# Side-chain swaps in a minibinder against a Xenorhabdus tail fiber assembly protein

The starting design is a 74-residue helical minibinder that rests its third and fourth helices on the target, a tail fiber assembly protein from Xenorhabdus.

Target sequence, possibly a single domain: MSYFYSAKTNSFYPTILKQDYISANSWPDDGMEVTEDVYHEFNRQLEGKHRVAGDDGFPKWVDIPPPTIEKLQRQAKIQKYQLMNKAKENIELLQDAIDLGMATEIDKLRFNEWRKYRVMLNRVDALLPNNIQWPRVP

Starting binder: RREKLEKALALIESLEPDEPIPEEVYELLEEIGGGDEFAEEFVESFAEKEGVYPNDVRDYKPAHIAALRKALQQ

This is the structural model for those sequences.
């Protein structure tokens, strides 16, 4: 399998899908074909690093700088907000099923799990981001 | 429909390489009845040709961009 790497988008595109991307007006206008070895090396997660386009147009790994405390606090506030909304949506759906007499025993167990999750999540302090223990999503 | 698709596309195109697709994009797509289906349909054609599915479509930005642009071509 061959892949195309675009430095402008910092992304890989399987060449077998080229016509599909062209028809969607989203094939990149720059780049080069790369080997499967290059694709597999740079299309993965590597701790503390991220992929960027090198000056030669090939991908390379660079270090991710440590975030500031202010950035960590902002990220924690955003994540807490998003998780609280997800919990609310799930609790409301399960509450509706219970109220309508349509809830299974599994639904009732999940309802309690989501409510416990929301209680623990509310106790997370986004101002102290370095030691946050996020509760496990049910 | 078109306004929400355009907004979803603009949000994805503004992301840095390591930023995840925000939940707002998926909310916009759900409002028009698509949910994750736009990107999943595009990825399914990819899987058919390669015999592999991505485990998490949310992290495959090129496929999402392509699917949204295809939807806007109607």

On binder helix 3, F46 lies against target P14 and L17, and E50 against P14, while K49 touches L17 and forms a salt bridge with D20. On helix 4, P62 meets target Y13, A66 meets Y21, and R69 and Q73 hydrogen bond to the backbones of N25 and S23, respectively.

All structures and binding outcomes here are computed, not measured. Every swap is in the binder, and each round is built on and compared with the best design so far.

## Helix 4 and its surroundings

Round 1 swaps I to F at position 65, R to K at 69 and K to R at 70. The binder is predicted to hold the target far more loosely than the starting design does. Binder I65 and K70 originally graze target S26 and A24, and R69 bonds to the N25 backbone. The variant has no reliable placement, so its contacts cannot show which swap is responsible.

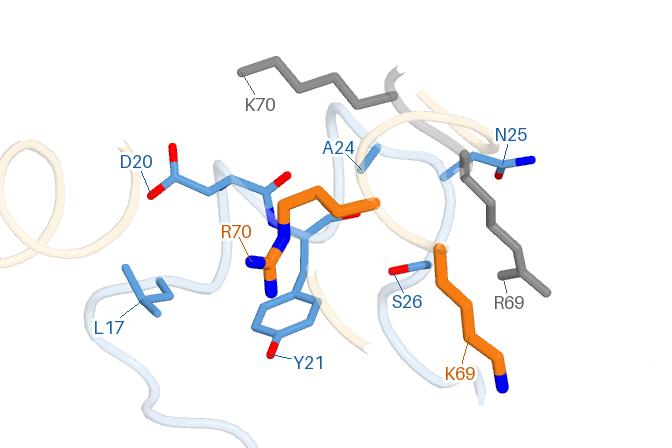
R to K at 69 and K to R at 70, overlaid on the earlier pose near target A24, N25 and S26, with old side chains gray, new ones orange and target residues blue. These views use one predicted model apiece and draw its polar contacts as dashes; the discussion ignores those that don't recur across predictions.

After round 2 swaps S to G at position 45, R to M at 69 and Q to V at 73, the binder is expected to bind much more weakly. No convincing pose emerges. Methionine and valine cannot donate the hydrogen bonds made to the target's N25 and S23 backbone, and glycine may loosen helix 3, though these effects are not separable.

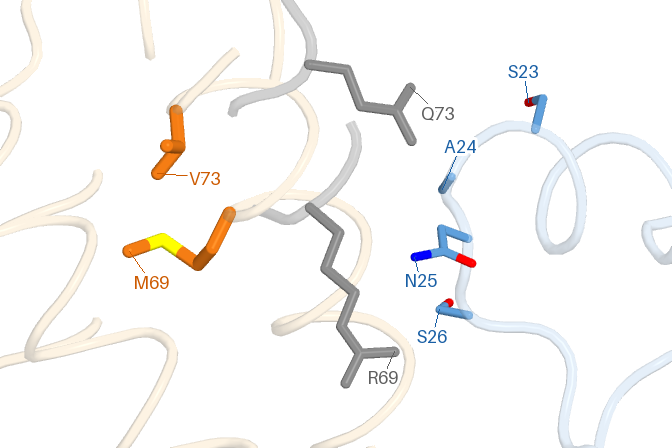
R to M at 69 and Q to V at 73, overlaid on the earlier pose beside target S23 to S26.

In round 3, incorporating E to Y at position 50, P to L at 62 and Q to A at 73 sharply reduces predicted affinity. The swaps alter the side chains facing target P14 and Y13 and remove the one that bonds to S23. Any could explain why the binder's position becomes uncertain.

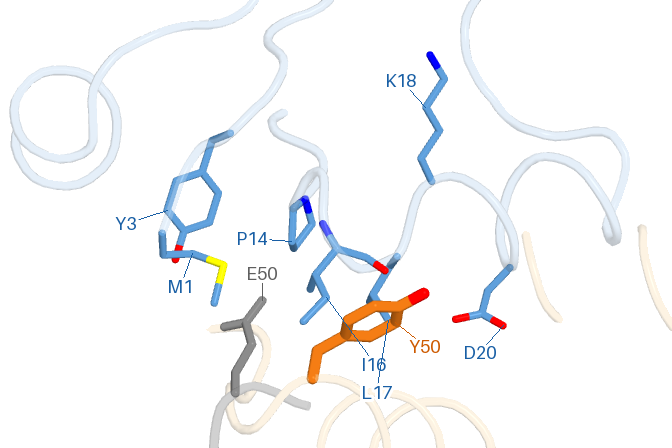
E to Y at 50, overlaid on the earlier pose near target Y3, P14 and I16.

For round 4, our model suggests that E to W at position 16, D to E at 36 and A to I at 63 enhance recognition of the target. The pose shifts. Binder E16 has no lasting contact, whereas W16 brushes target K71, perhaps because its broad ring can lie along the lysine's hydrocarbon stem. Position 36 stays out of contact and 63 still only grazes target Y21. No single swap can be credited, and all three are carried forward.

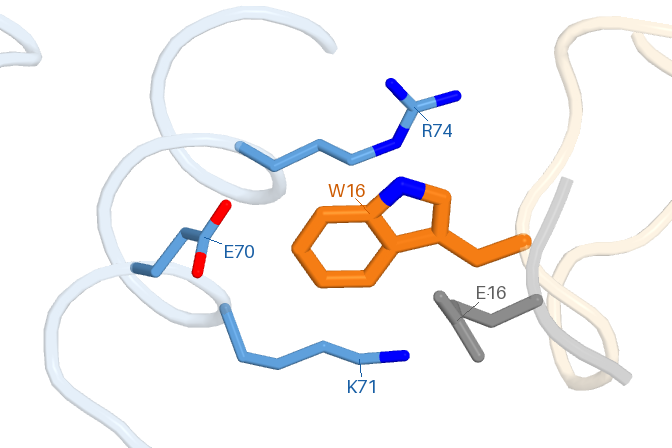
E to W at 16, with target E70, K71 and R74.

After round 5 swaps A to R at position 66, the modelled hold on the target is far looser than that of the best design so far. The alanine's methyl group sits against target Y21. A long, charged arginine probably does not fit there, and the variant finds no dependable pose.

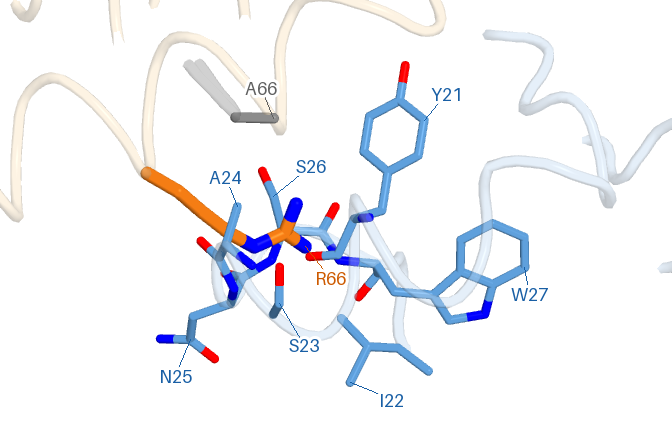
A to R at 66, overlaid on the earlier pose beside target Y21, A24 and S26.

## Helix 3, the first loop and neighboring positions

With K to Q at position 49, Y to N at 60 and K to H at 70, the round 6 binder is expected to bind much more loosely. Binder K49 lies along target I16 and L17 and pairs with D20, a salt bridge that neutral glutamine cannot make. K70 rests on target A24, and Y60 has no regular partner. Losing the charge pair is one plausible cause, but the variant cannot be placed well enough to tell.

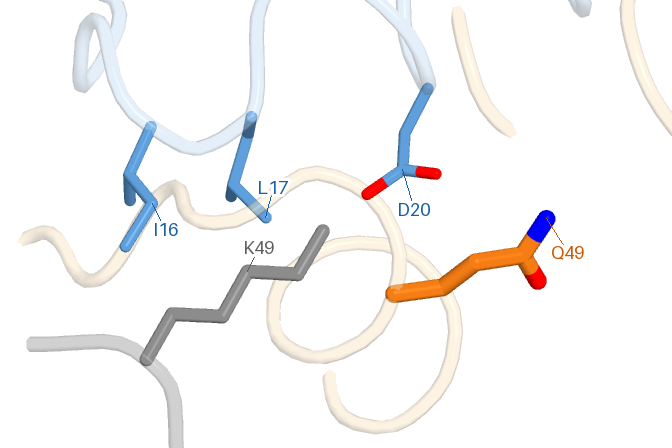
K to Q at 49, overlaid on the earlier pose with target I16, L17 and D20.

Round 7 incorporates S to P at position 14, E to R at 19 and F to P at 42, and predicted affinity drops steeply. Beforehand, binder S14 and E19 skim target R74 and K71, and F42 leans on D20. Two prolines may distort helices 1 and 3, while arginine brings positive charge toward a basic patch. No credible complex remains to distinguish these explanations.

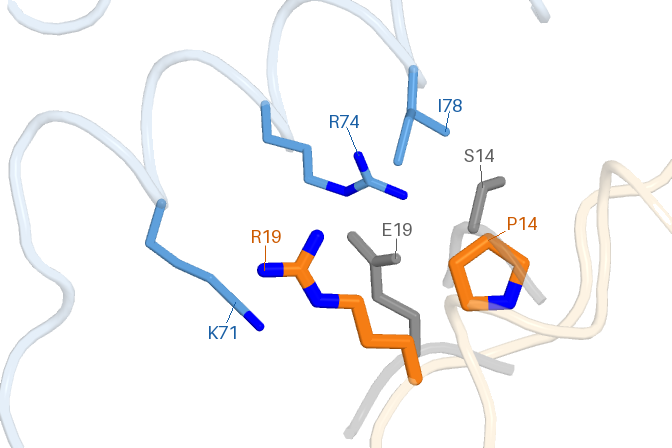
E to R at 19 and S to P at 14, overlaid on the earlier pose near target K71, R74 and I78.

In round 8, our model suggests that L to T at position 15 hinders recognition. Neither side chain keeps contact with the target, yet binder F46 leaves target P14, P62 leaves S11, and Q73 loses its bond to S23. The effect appears indirect, perhaps because leucine helps support the binder's own fold.

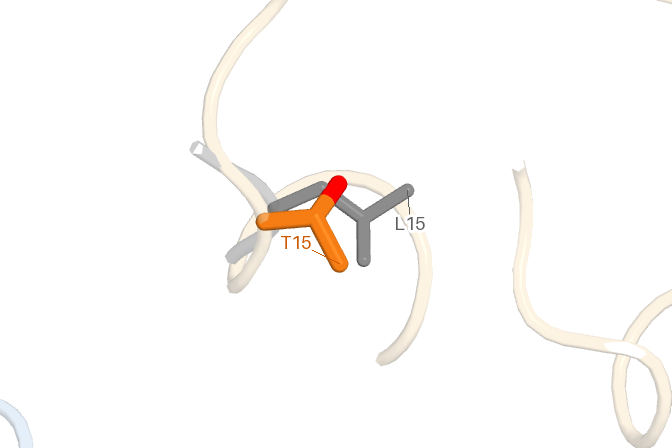
L to T at 15, with the old binder overlaid on the new pose and no target residue close enough to draw.

## Helix 4 and the loop leading into it

After round 9 swaps I to F at position 65, the binder is predicted to grip far less tightly than the best design so far. Isoleucine only just reaches target S26, but the larger, rigid ring leaves no trustworthy pose, possibly by crowding the helix. This swap alone could account for round 1.

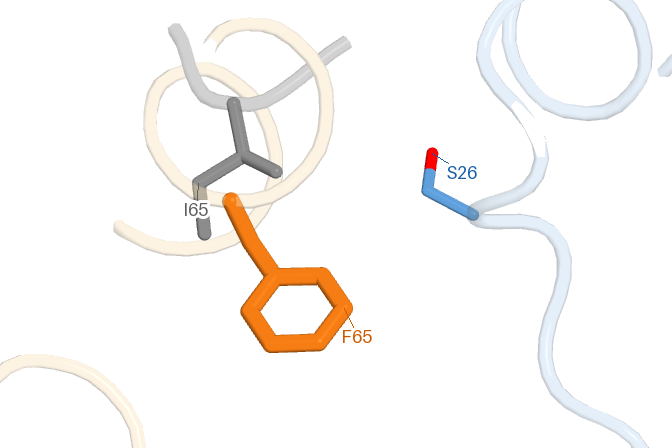
I to F at 65, beside target S26.

Round 10 swaps N to K at position 55, Y to L at 60 and Q to A at 73, after which much weaker binding is expected. Of the three original binder residues, only Q73 has a consistent contact, with the target's S23 backbone. As in rounds 2 and 3, its removal accompanies an unresolved pose, though always alongside other swaps.

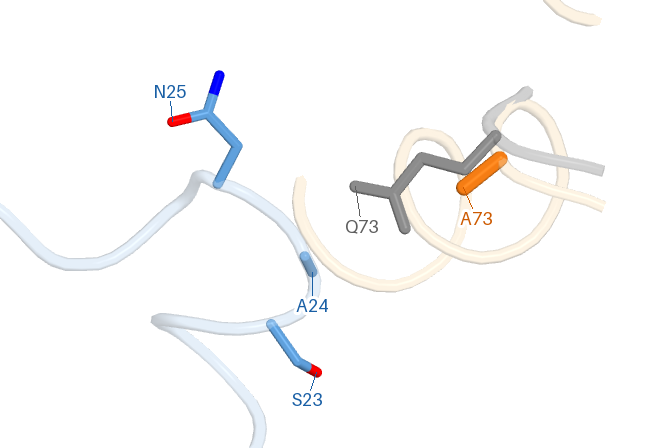
Q to A at 73, overlaid on the earlier pose near target S23, A24 and N25.

Incorporating L to A at position 15, N to E at 55 and R to K at 69 in round 11 lowers predicted affinity. Lysine preserves the bond to the target's N25 backbone, and positions 15 and 55 remain out of contact. Binder D18, E50 and K70 gain contacts with target H50, Y39 and S23, respectively, while K49 loses I16. These changes do not explain the decline, although shrinking L15 echoes round 8.

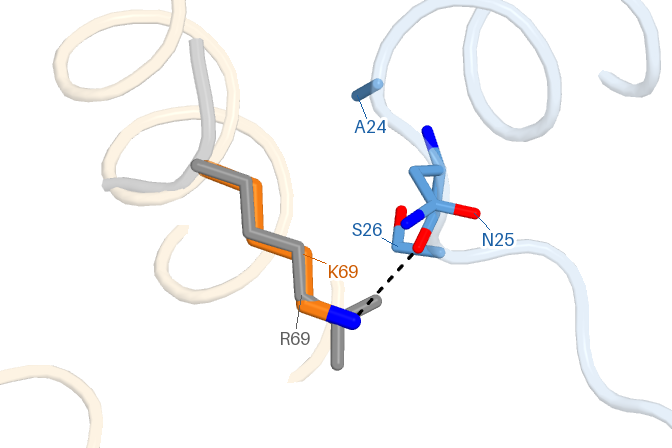
R to K at 69 near target A24, N25 and S26, with the old binder overlaid on the new pose.

For round 12, our model suggests that P to Q at position 62 greatly enhances recognition. Proline lies against target S11, Y13 and Y21. Glutamine instead contacts T9 and Y13 and hydrogen bonds to Y13, which proline's side chain cannot do. That bond, and perhaps a more regular helix 4, may explain the gain. Binder F46 and V52 also reach target Y39 and H40, although E41 comes near the similarly charged D20. The swap is kept.

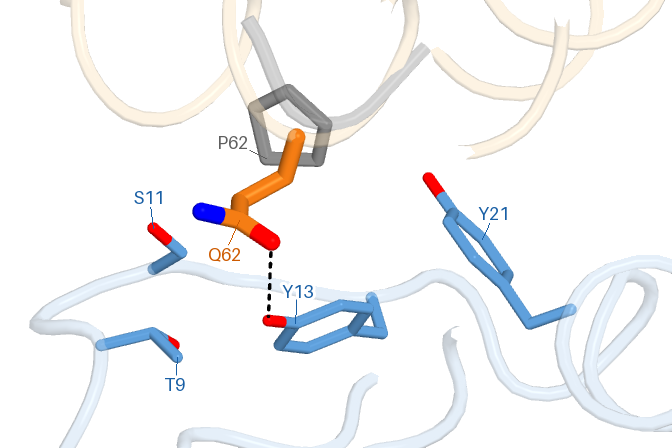
P to Q at 62, with target T9, S11, Y13 and Y21.

After round 13 swaps S to T at position 14, E to D at 41 and D to Q at 59, the computed hold is looser than that of the best design so far. The backbone of binder T14 bonds to target R74, and D41 avoids D20. Q59 retains the packing and backbone bond with target F12 but gives up the salt bridge to R51. Binder D56 also stops packing on R51, and Y53 and N55 lose backbone bonds to N43. The missing charge at 59 may outweigh the gains.

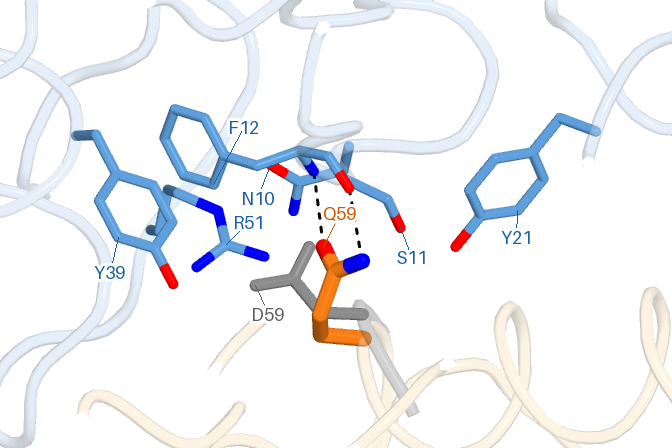
D to Q at 59, with target S11, F12 and R51.

## The target's E70 to R74 patch and its L17 to Y21 face

With W to Q at position 16, the round 14 binder is expected to bind far more weakly. By this stage the tryptophan covers target E70, K71 and R74. Glutamine offers much less flat, nonpolar surface, and the pose becomes unreliable, suggesting that the ring serves as an anchor.

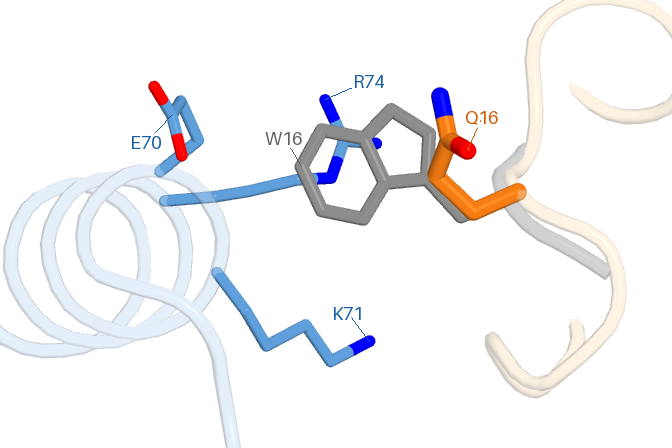
W to Q at 16, overlaid on the earlier pose with target E70, K71 and R74.

In round 15, incorporating E to F at position 41, F to Y at 42 and A to S at 66 greatly reduces predicted affinity. Removing binder E41 should relieve repulsion from target D20. However, F42 nestles against target L17, D20 and Y21, and A66 against Y21, and both gain hydroxyl groups that may be costly to bury. Without a well-defined pose, this remains conjecture.

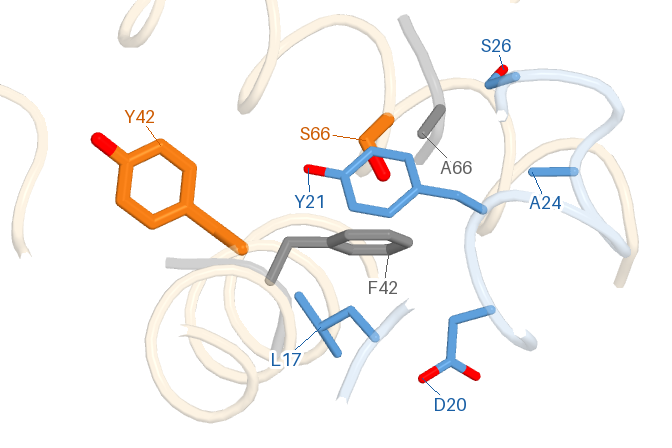
F to Y at 42 and A to S at 66, overlaid on the earlier pose near target L17, D20 and Y21.

Our model suggests that the round 16 swaps, F to M at position 42, D to Q at 56 and I to W at 63, strongly hinder recognition. The binder shifts, and W63 meets target L17. M42 keeps none of the phenylalanine's contacts, Q56 loses the salt bridge and packing with target R51, and binder F46 and V52 leave Y39 and H40. The few new contacts apparently do not compensate.

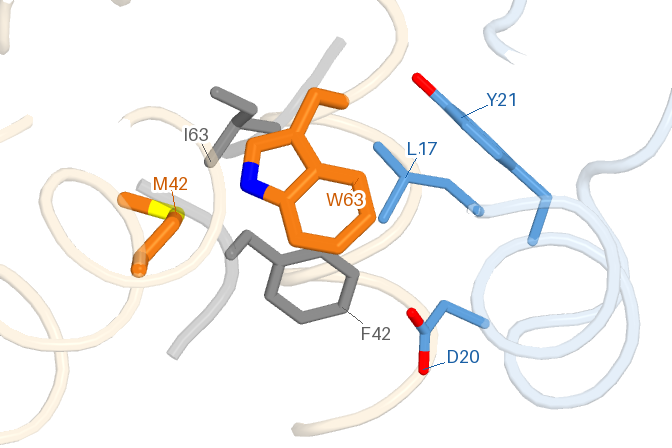
F to M at 42 and I to W at 63 near target L17, D20 and Y21, with the old binder overlaid on the new pose.

After round 17 swaps A to L at position 66, the binder is predicted to hold on much more loosely than the best design so far. Leucine reaches target D20 as well as Y21, but the pose moves. Despite fresh contacts with target M1, Y3 and I16, binder W16 comes away from K71 and R74, and D18 loses its salt bridge to K71. As with arginine, extra bulk here seems to unseat the binder.

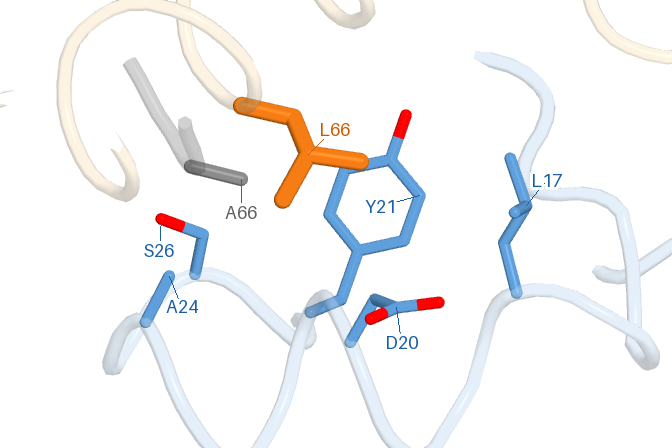
A to L at 66, with target L17, D20 and Y21.

## The loop between helices 3 and 4

Round 18 swaps S to A at position 45, Y to S at 53 and D to Q at 56, and the binder is expected to bind far more loosely. The three positions lose their contacts with target L17, N43 and R51, respectively, and binder V52 and N55 also let go of H40 and N43. New bonds to target R74 and S23 seem insufficient to offset a detached loop. As in round 16, neutralizing D56 is a candidate cause.

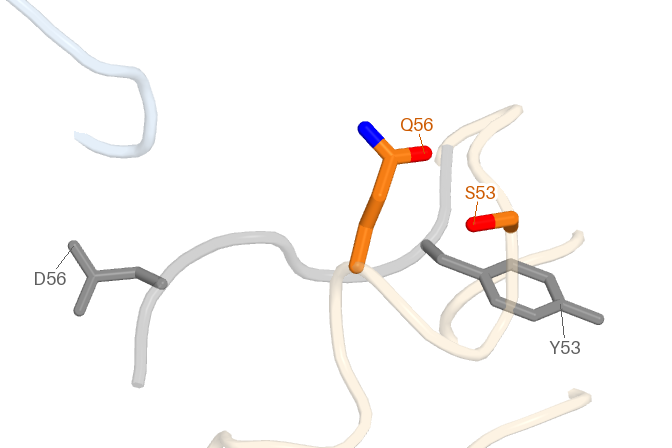
D to Q at 56 and Y to S at 53, with the old binder overlaid on the new pose and no target residue close enough to draw.

Incorporating V to N at position 52, Y to Q at 60 and H to Y at 64 in round 19 boosts predicted affinity. Binder N52 gives up the valine's backbone bond to target Y39 and its packing on H40, while 60 and 64 stay out of contact. The backbone of binder S14 gains a bond to target R74, but Y53 loses N43 and Q62 loses T9. The contacts do not account for the improvement. All three swaps are kept.

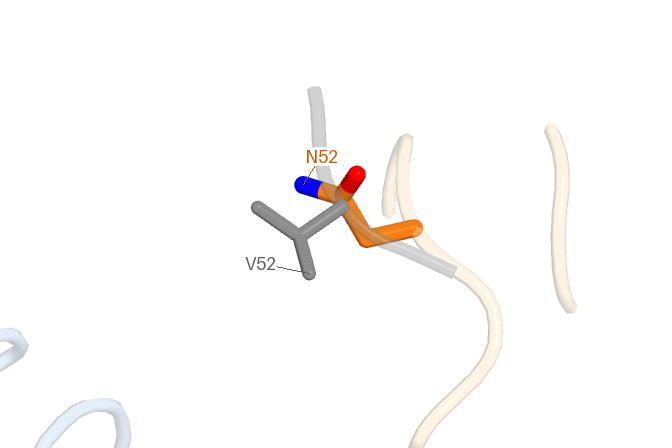
V to N at 52, with the old binder overlaid on the new pose and no target residue close enough to draw.

## The interface as a whole

The best design overall combines the swaps from rounds 4, 12 and 19. It is predicted to bind far better than the starting design, with a confidently modelled interface.

Its sequence: RREKLEKALALIESLWPDEPIPEEVYELLEEIGGGEEFAEEFVESFAEKEGNYPNDVRDQKQIYIAALRKALQQ

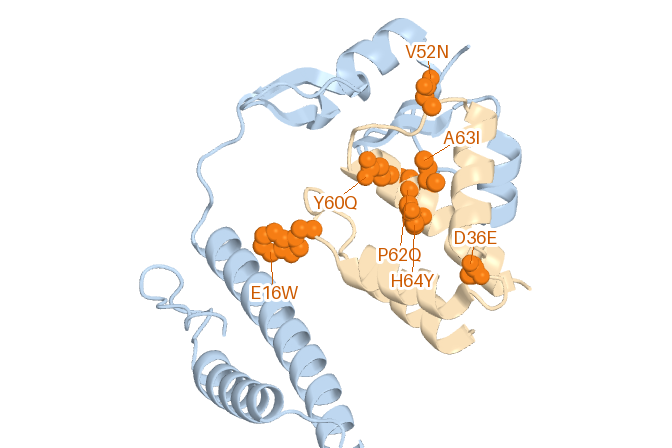
The whole final complex, with the target pale blue, the binder pale orange and side chains that differ from the start as orange spheres.

Single swaps give the clearest picture of what the predictions favor: a large aromatic at binder position 16 across target E70, K71 and R74, a hydrogen-bonding glutamine at 62 beside target Y13, and a small alanine at 66 against target Y21. They also favor keeping binder L15 and I65, although these have little or no contact with the target.

Contacts and combined swaps give weaker support to a pattern of complementary charges and polar groups. Acidic binder residues 56 and 59 pair with target R51, acidic 18 and 19 with K71 and R74, and binder K49 with target D20. Long hydrogen bond donors at binder positions 69 and 73 reach the target backbone at N25 and S23.

The predictions argue against added bulk at binder positions 65 and 66 and against smaller residues at 15 and 16. More tentatively, they disfavor neutralizing the salt bridges, replacing binder F42 or Q73, and introducing prolines into helices 1 and 3.